# Fitting a helical minibinder to intraflagellar transport protein 25 homolog

A surface that mixes aromatic rings with acidic loops poses a double problem: a binder must cover the rings with nonpolar side chains without burying the nearby charges unpaired. This site on intraflagellar transport protein 25 homolog, from Deuterostomia, was such a surface, and a 65-residue minibinder addressed it with two helices. All structures and effects on binding here are computed estimates, and none was measured.

Target sequence: MRAADWCLSAAGAALVMATSSDTEHPARNVADGSSDTFWTTTGMFPQEFIIGFPKRVTISKVGIQCYLVRSLRIERSVSKDPVDFKECVEKDLQHTEGQLQMEEFPLPDFQATYLRFIIKSAFDHFVSVHRVMAEGTAEDT

Starting binder: MSRKEKRNAGLLQMDKIRKEFRKPEDEILKIAKEKLDEEDYEEFKKKLFKVIREILIEIFKEGLK

The two are predicted to dock like this:
């Protein structure tokens, strides 16, 4: 089996929840494979969104391309519903002028039906998330 | 210019604008906090932040064209 990016809408990923919604910059923009489209936050932190996979996948690397994010937490769930999340990673990011924050997290293999991205704090009163990625393989059962 | 270069130029422009106006923004918020009750101050912040965010995003998107 070859690894694929399971966060792409083309791979069947769905944005099941987001705590902020801007009609022009909806959460589904993180799953279209483009670094030029984005989800923007419109309220106080923390803010989060959840991606659901079409089947259970085994993930070995998670990625995010974002702007103004200070504290990031990523969680996973293997549940049928988006509940019972467990931590994958928590990291304080750096802000570099004129650059997207390009973060990749190689992780010990884990199974998931959902990923939850939590923006705990920011460098300003909003952030943008341009793309998220999850490299992995689909479960047979 | 490539899409990546245009995107980075737009991000840099937003960063520069925010750096220039952080202090004036803080001064405005301080005055509002002193003169408004808590409910009105929170509404004022929400409106100010929305305007700032929308202007910055439009500047970024214009740079992508």
């Amino acid at each position: 089996m070859r690894a694929a990016d399971w966060c792409l809408s083309a791979a069947g990923a769905a944005l099941v929840m987001a705590t902020s919604s801007d009609t022009e910059h909806p959460a589904r923009n993180v799953a279209d494979g483009s670094s030029d489209t984005f989800w923007t936050t419109t309220g106080m932190f923390p803010q989060e969104f959840i991606i659901g996979f079409p089947k259970r996948v085994t993930i070995s690397k998670v990625g995010i391309q974002c702007y103004l994010v200070r504290s990031l937490r990523i969680e996973r769930s293997v549940s049928k519903d988006p509940v019972d999340f467990k931590e994958c990673v928590e990291k304080d990011l750096q802000h570099t002028e004129g650059q997207l924050q390009m973060e990749e997290f190689p992780l010990p293999d884990f199974q998931a039906t959902y990923l939850r991205f939590i923006i705990k704090s920011a460098f300003d009163h909003f952030v943008s998330v341009h793309r998220v990625m999850a490299e992995g393989t689909a479960e047979d059962t | 210019m490539s899409r990546k270069e245009k995107r980075n130029a737009g991000l840099l422009q937003m960063d520069k604008i925010r750096k220039e106006f952080r202090k004036p923004e803080d001064e405005i918020l301080k005055i509002a906090k002193e003169k408004l009750d808590e409910e009105d101050y929170e509404e004022f912040k929400k409106k100010l932040f929305k305007v700032i965010r929308e202007i910055l995003i439009e500047i970024f998107k214009e740079g992508l064209k």

The binder's first helix ran past target Asp36, Tyr67, the loop from His95 to Leu100, and Asp124. Its second helix lay against target Phe38, His125 and Phe126. Each mutant was compared with the baseline, the best design up to that point.

## 1. D15Q

D15Q had a strongly unfavorable predicted effect on binding. Asp15, in the binder's first helix, had hydrogen-bonded to target Tyr67, His95 and the Gly98 backbone. Glutamine still touched Tyr67 and Glu97 but made none of these bonds, perhaps because it was too long for the space. Binder Glu54 also came close to the like-charged target Asp22.

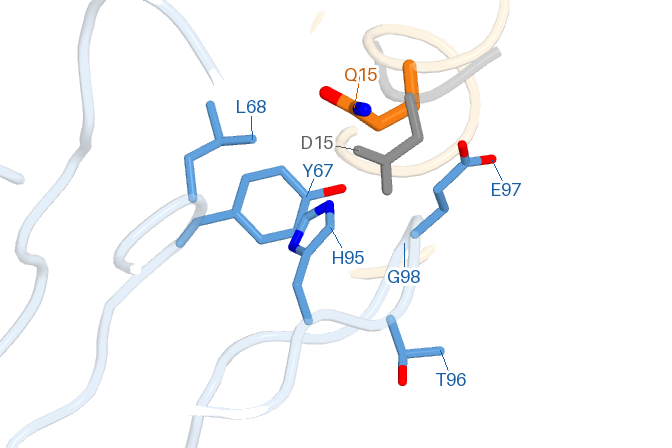
D15Q near target Tyr67, His95 and Gly98, with the old side chain in gray, the new one in orange and target residues in blue. In every panel, a dashed line is a polar contact in that particular model; the text counts only contacts that most of the models share.

## 2. L11F and F60R

In this model, L11F with F60R appeared to leave the binder far worse at binding the target. Leu11 had nestled against target Tyr67, Gly98, Gln99 and Leu100, while Phe60, in the second helix, had met target Phe38. The mutant could not be placed reliably. Either a bulkier ring at 11 or a charge at 60 might have been responsible.

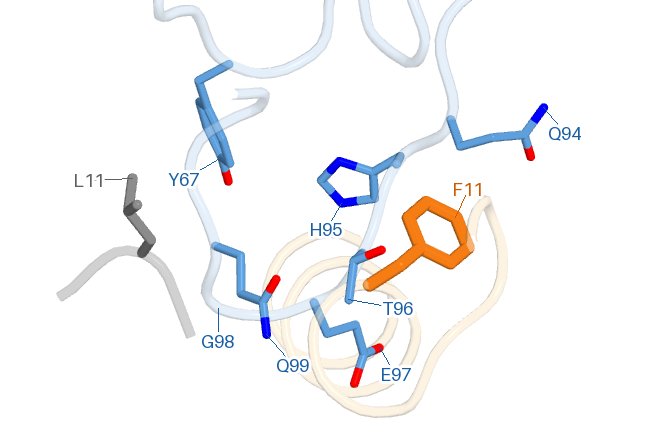
L11F near target Tyr67, Gly98 and Gln99, with the mutant laid onto the earlier design's pose.

## 3. L11M

Incorporating L11M was predicted to reduce affinity sharply. Methionine kept target Tyr67 and Gly98 but lost Gln99 and Leu100, and binder Asp15 no longer rested against Tyr67. Since both side chains are nonpolar, leucine's branched shape probably mattered.

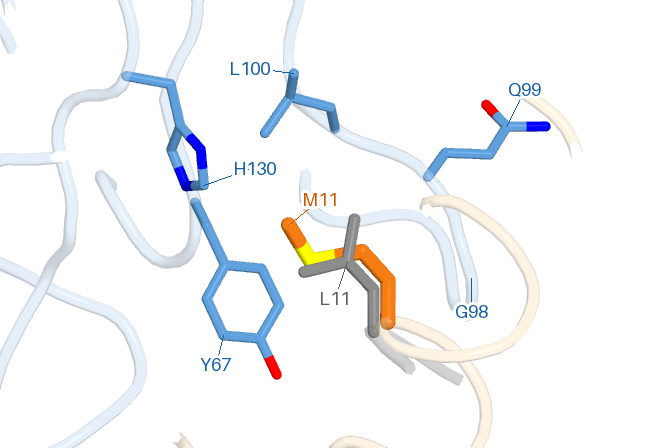
L11M beside target Tyr67, Gly98, Gln99 and Leu100.

## 4. K65R

The computed effect of K65R on binding was neutral. Neither lysine nor arginine at the binder's C-terminus engaged the target consistently, and the charge was conserved. The starting design remained the baseline.

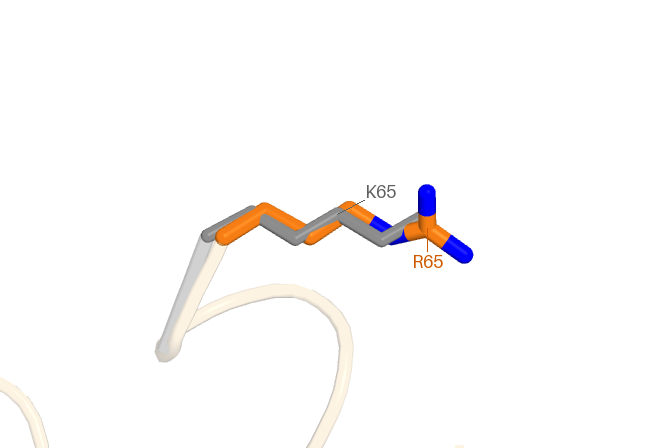
K65R, with no target residue near enough to be drawn.

## 5. R7T

R7T appeared, in the model, to make the binder much worse at binding. Arg7, in the first helix, had formed a salt bridge with target Asp36 and leaned on Ser35 and Leu100. Short, uncharged threonine retained only Leu100. Binder Arg3 also lost Asp36, and Asp15 lost its bond to target His95. New contacts from binder Asn8 to target Gly98 and Leu100 evidently did not compensate.

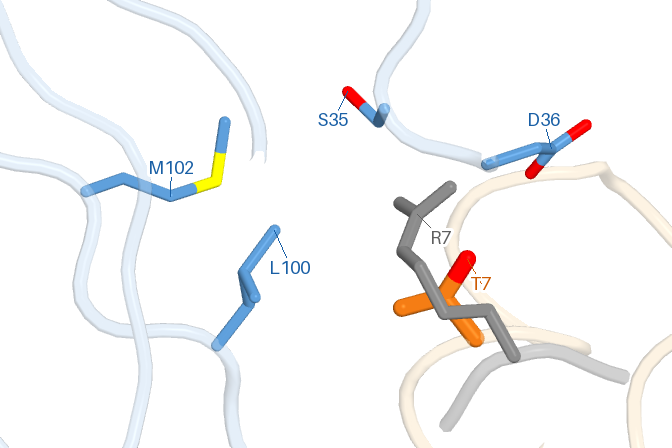
R7T near target Ser35, Asp36 and Leu100.

## 6. R7L and L56A

Combining R7L and L56A was expected to lower affinity greatly. Like threonine, Leu7 touched target Leu100 but could not pair with Asp36. Ala56, in the second helix, still reached target Phe126, although neighboring binder Ile52 lost target His125. The missing salt bridge was a plausible cause, but the smaller side chain at 56 may have contributed.

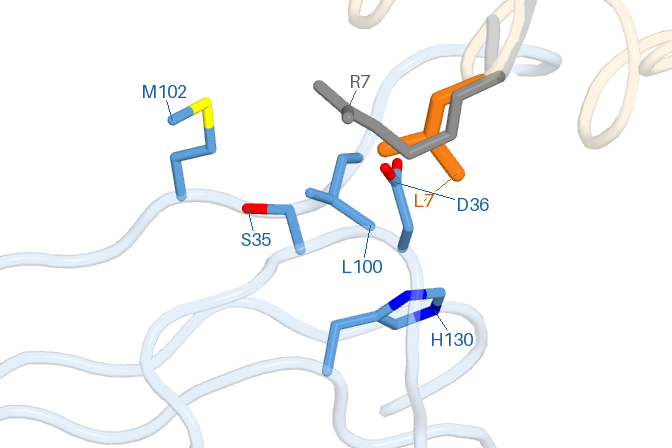
R7L near target Ser35, Asp36 and Leu100.

## 7. L12I and K61Y

L12I with K61Y was predicted to be neutral for binding. Binder Ile12 kept target Gly98 but gave up Glu97. In the second helix, Lys61 had only grazed target Glu24 and His25, whereas tyrosine hydrogen-bonded to His25 and lay against Phe38. Binder Asp15 and Ile57 lost some packing, so gains and losses may have cancelled. Neither substitution was kept.

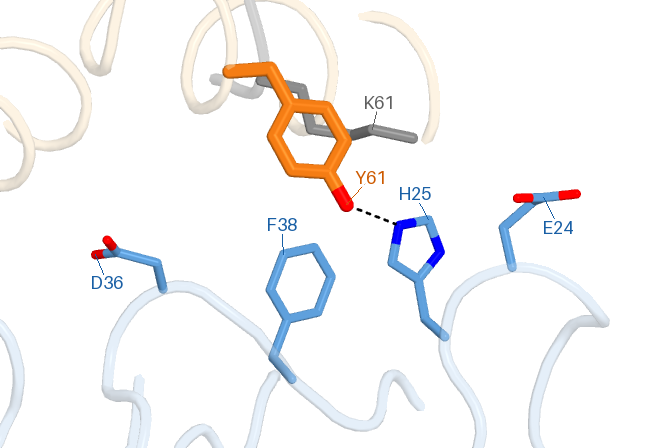
K61Y near target Glu24, His25 and Phe38.

## 8. D15Y

In this model, D15Y left the binder far worse at binding the target. No dependable bound arrangement emerged. A tyrosine ring was presumably too large for the space that aspartate had occupied among target Tyr67, His95 and Gly98.

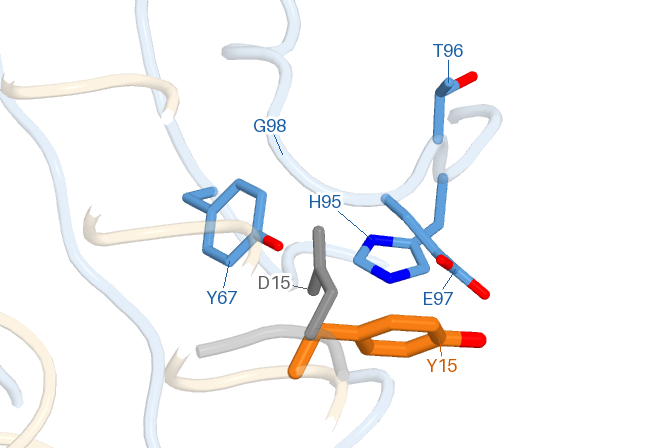
D15Y beside target Tyr67, His95, Glu97 and Gly98.

## 9. D15A

Incorporating D15A was predicted to leave affinity essentially unaltered. Alanine gave up all of aspartate's hydrogen bonds and touched only target Glu97. Those bonds were thus dispensable, perhaps because they merely repaid the cost of stripping water from a carboxylate. Alongside glutamine and tyrosine, this suggested that small size mattered most here. The baseline kept Asp15.

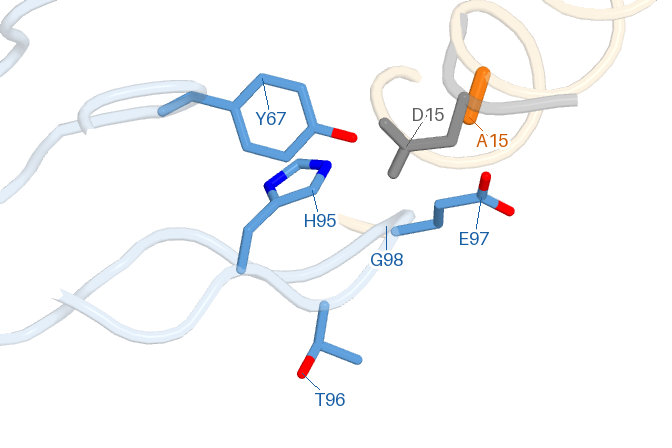
D15A beside target Tyr67, His95, Glu97 and Gly98.

## 10. M14Q and R22N

The modelled effect of M14Q with R22N was strongly unfavorable for binding. In the first helix, Met14 had covered target Tyr67 and Arg22 had paired with target Asp124. Neither replacement held on to the target. Nonpolar contact and a salt bridge disappeared together, so their separate worth remained unknown.

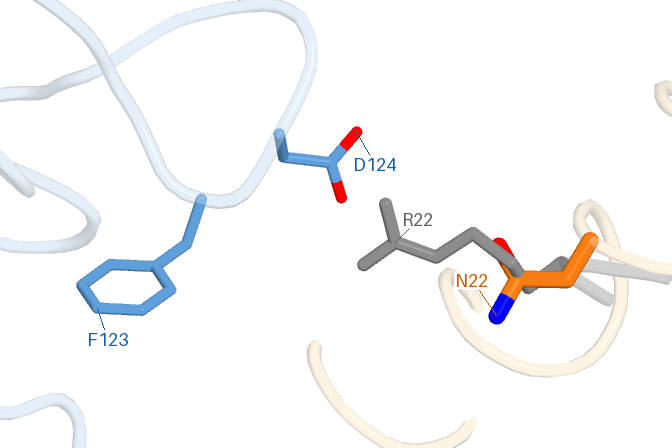
R22N near target Phe123 and Asp124.

## 11. K19R and I57L

K19R with I57L appeared, in the model, to make the binder better at binding. Lys19 had scarcely reached target Glu97, but arginine formed a salt bridge with it. In the second helix, Ile57 had touched target His25, Phe38 and Thr40, whereas leucine settled against Thr40, Thr42 and Phe126. Binder Met14 also gained Phe126, while Leu64 left target Asp36. Neither substitution could be credited alone, and the double mutant became the baseline.

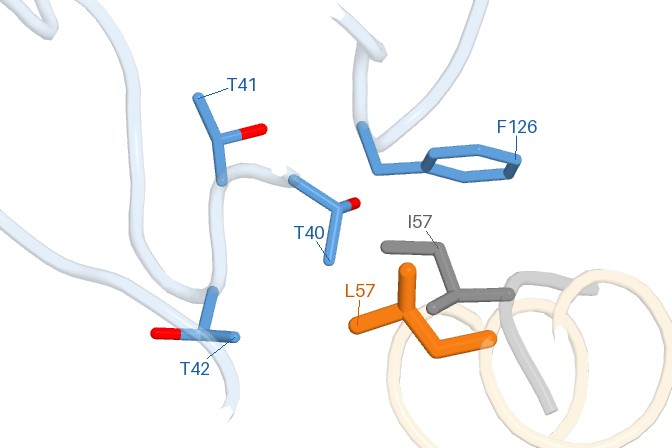
I57L near target Thr40, Thr42 and Phe126, with the old binder laid onto the new pose.

## 12. P24V

Incorporating P24V was predicted to boost affinity. Neither residue at this first-helix position made lasting contact with the target. Binder Arg18, however, gained hydrogen bonds to target Tyr67 and His95 and contact with Leu68, while the backbone of binder Leu11 lost a bond to Tyr67. Proline constrains a helix and lacks an amide hydrogen, so its removal may have let this one settle differently. The substitution joined the baseline.

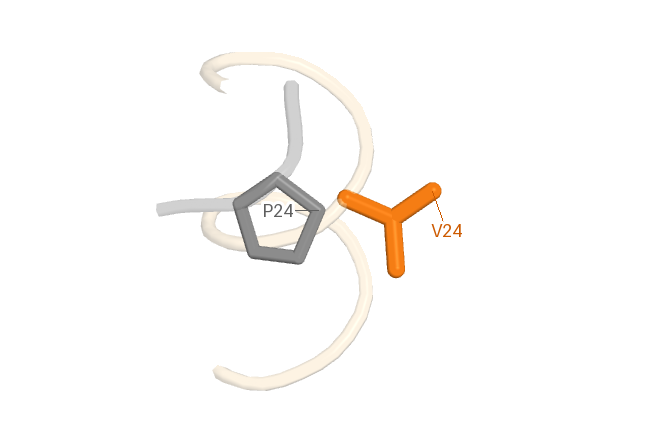
P24V, with no target residue near enough to be drawn.

## 13. R19I

R19I had a neutral predicted effect on binding. Isoleucine abandoned the salt bridge to target Glu97, and binder Arg18 lost its bond to target Tyr67. Neither interaction therefore seemed essential, as is common for ion pairs that compete with water. Arg19 stayed in the baseline.

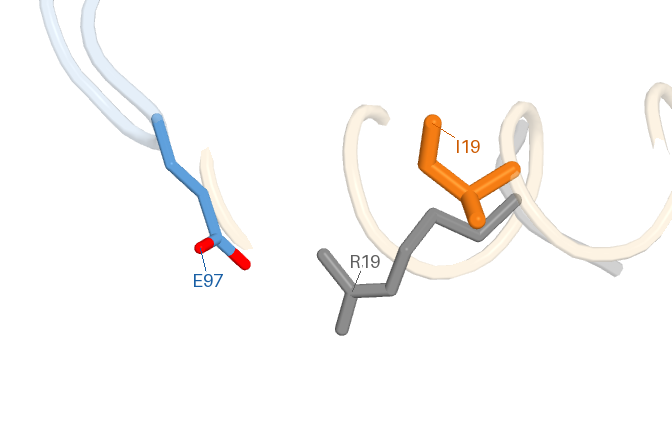
R19I near target Glu97.

## 14. F49H and L57I

In this model, F49H with L57I appeared to leave the binder no better or worse at binding. His49, in the second helix, met target His125 as phenylalanine had. Ile57 kept target Thr42 and Phe126 but lost Thr40. Binder Lys61 gained a salt bridge to target Glu24, while binder Glu58 approached the like-charged target Asp22. Leucine at 57 thus seemed replaceable in this setting, though the baseline stood.

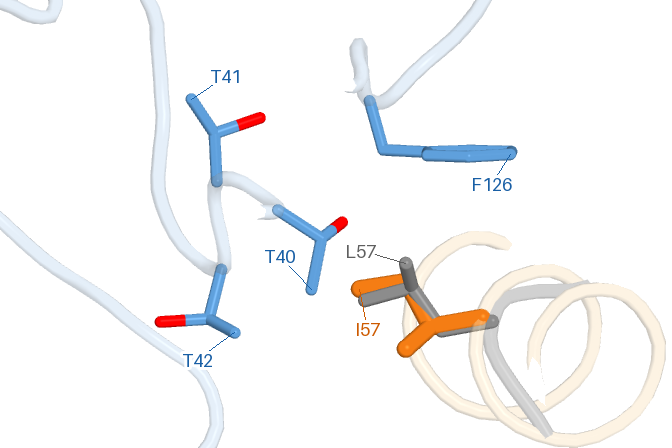
L57I near target Thr40, Thr42 and Phe126.

## 15. R7K and F60E

Incorporating R7K and F60E was expected to reduce affinity severely. Binder Lys7 preserved the salt bridge to target Asp36 and bonded to the Ser35 backbone, though it lost Leu100. Binder Phe60 had by now been sitting among target Phe38, Tyr67, Phe126 and Ser128, which glutamate only brushed. A carboxylate in this aromatic hollow was the likelier culprit, but neither substitution was tested alone.

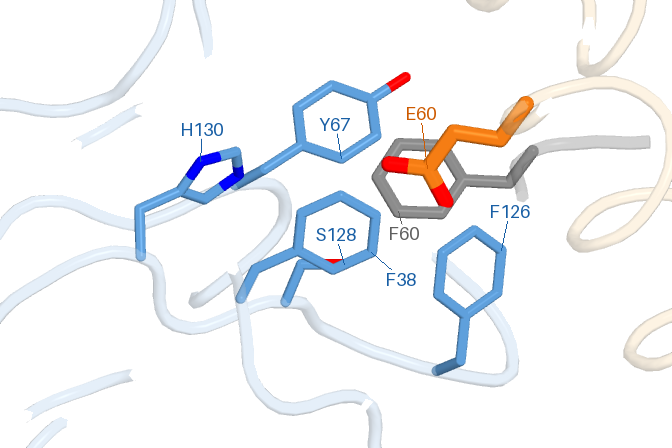
F60E amid target Phe38, Tyr67, Phe126 and Ser128.

## 16. L12M

The computed effect of L12M was neutral for binding. Methionine lay against target Glu97 and Gly98 just as leucine had, suggesting that this position was less selective for shape than its neighbor, Leu11. The baseline was unchanged.

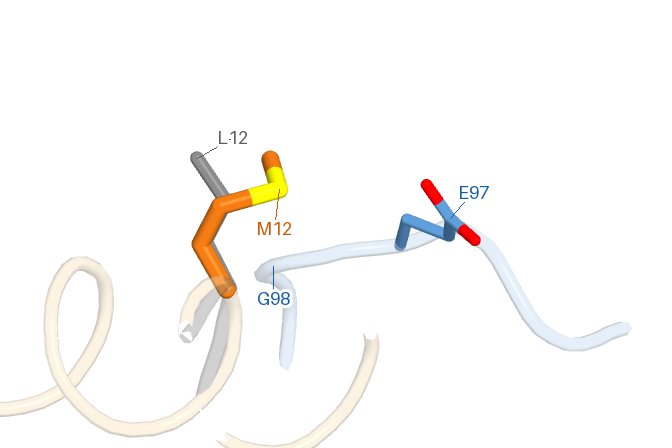
L12M beside target Glu97 and Gly98.

## 17. L12I and I52V

In the model, L12I with I52V left binding about where it was. Binder Ile12 again touched target Gly98 without Glu97. Val52 still reached target His125, which binder Glu25 now also contacted. Both conservative substitutions seemed tolerated, and neither was adopted.

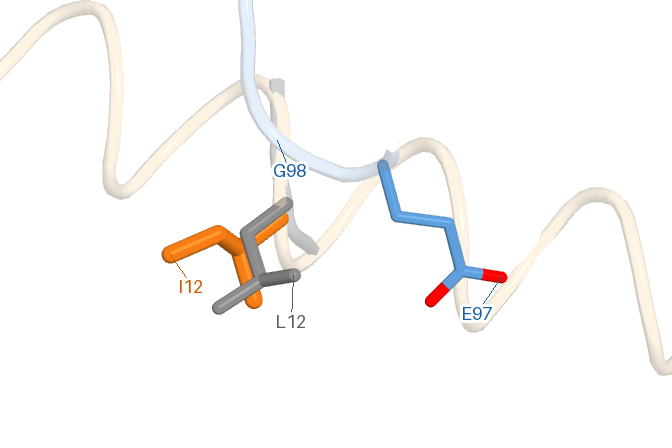
L12I beside target Glu97 and Gly98.

## What the target asks of a binder

The best design was mutant 12, carrying K19R, P24V and I57L. It was predicted to bind far better than the starting design, through a confidently modelled interface.

Final binder: MSRKEKRNAGLLQMDKIRREFRKVEDEILKIAKEKLDEEDYEEFKKKLFKVIREILLEIFKEGLK

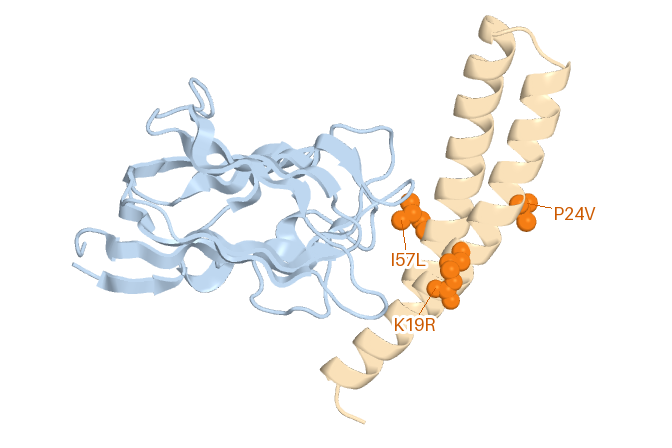
The final complex, with the target in pale blue, the binder in pale orange and side chains that differ from the start as orange spheres.

In the first helix, the predictions favored a long cation at position 7 to meet target Asp36, leucine at 11 against Tyr67 and the Gly98 to Leu100 stretch, and a small residue, aspartate or alanine, at 15. They also favored valine over proline at 24, away from direct contact. Met14 on target Tyr67 and Arg22 on target Asp124 seemed worth keeping, although they were tested only together, and Arg18 linked target Tyr67, His95 and Asp124 in the final model.

In the second helix, the predictions favored phenylalanine at 60 in the target's aromatic hollow, on the evidence of double mutants, with leucine at 56 and leucine or isoleucine at 57 against target Phe126. Binder positions 12, 19, 49, 52, 61 and 65 tolerated the replacements tried. The changes to avoid, by these predictions, were loss of the charge at 7, a different shape at 11, added bulk at 15 and, probably, a charge at 60.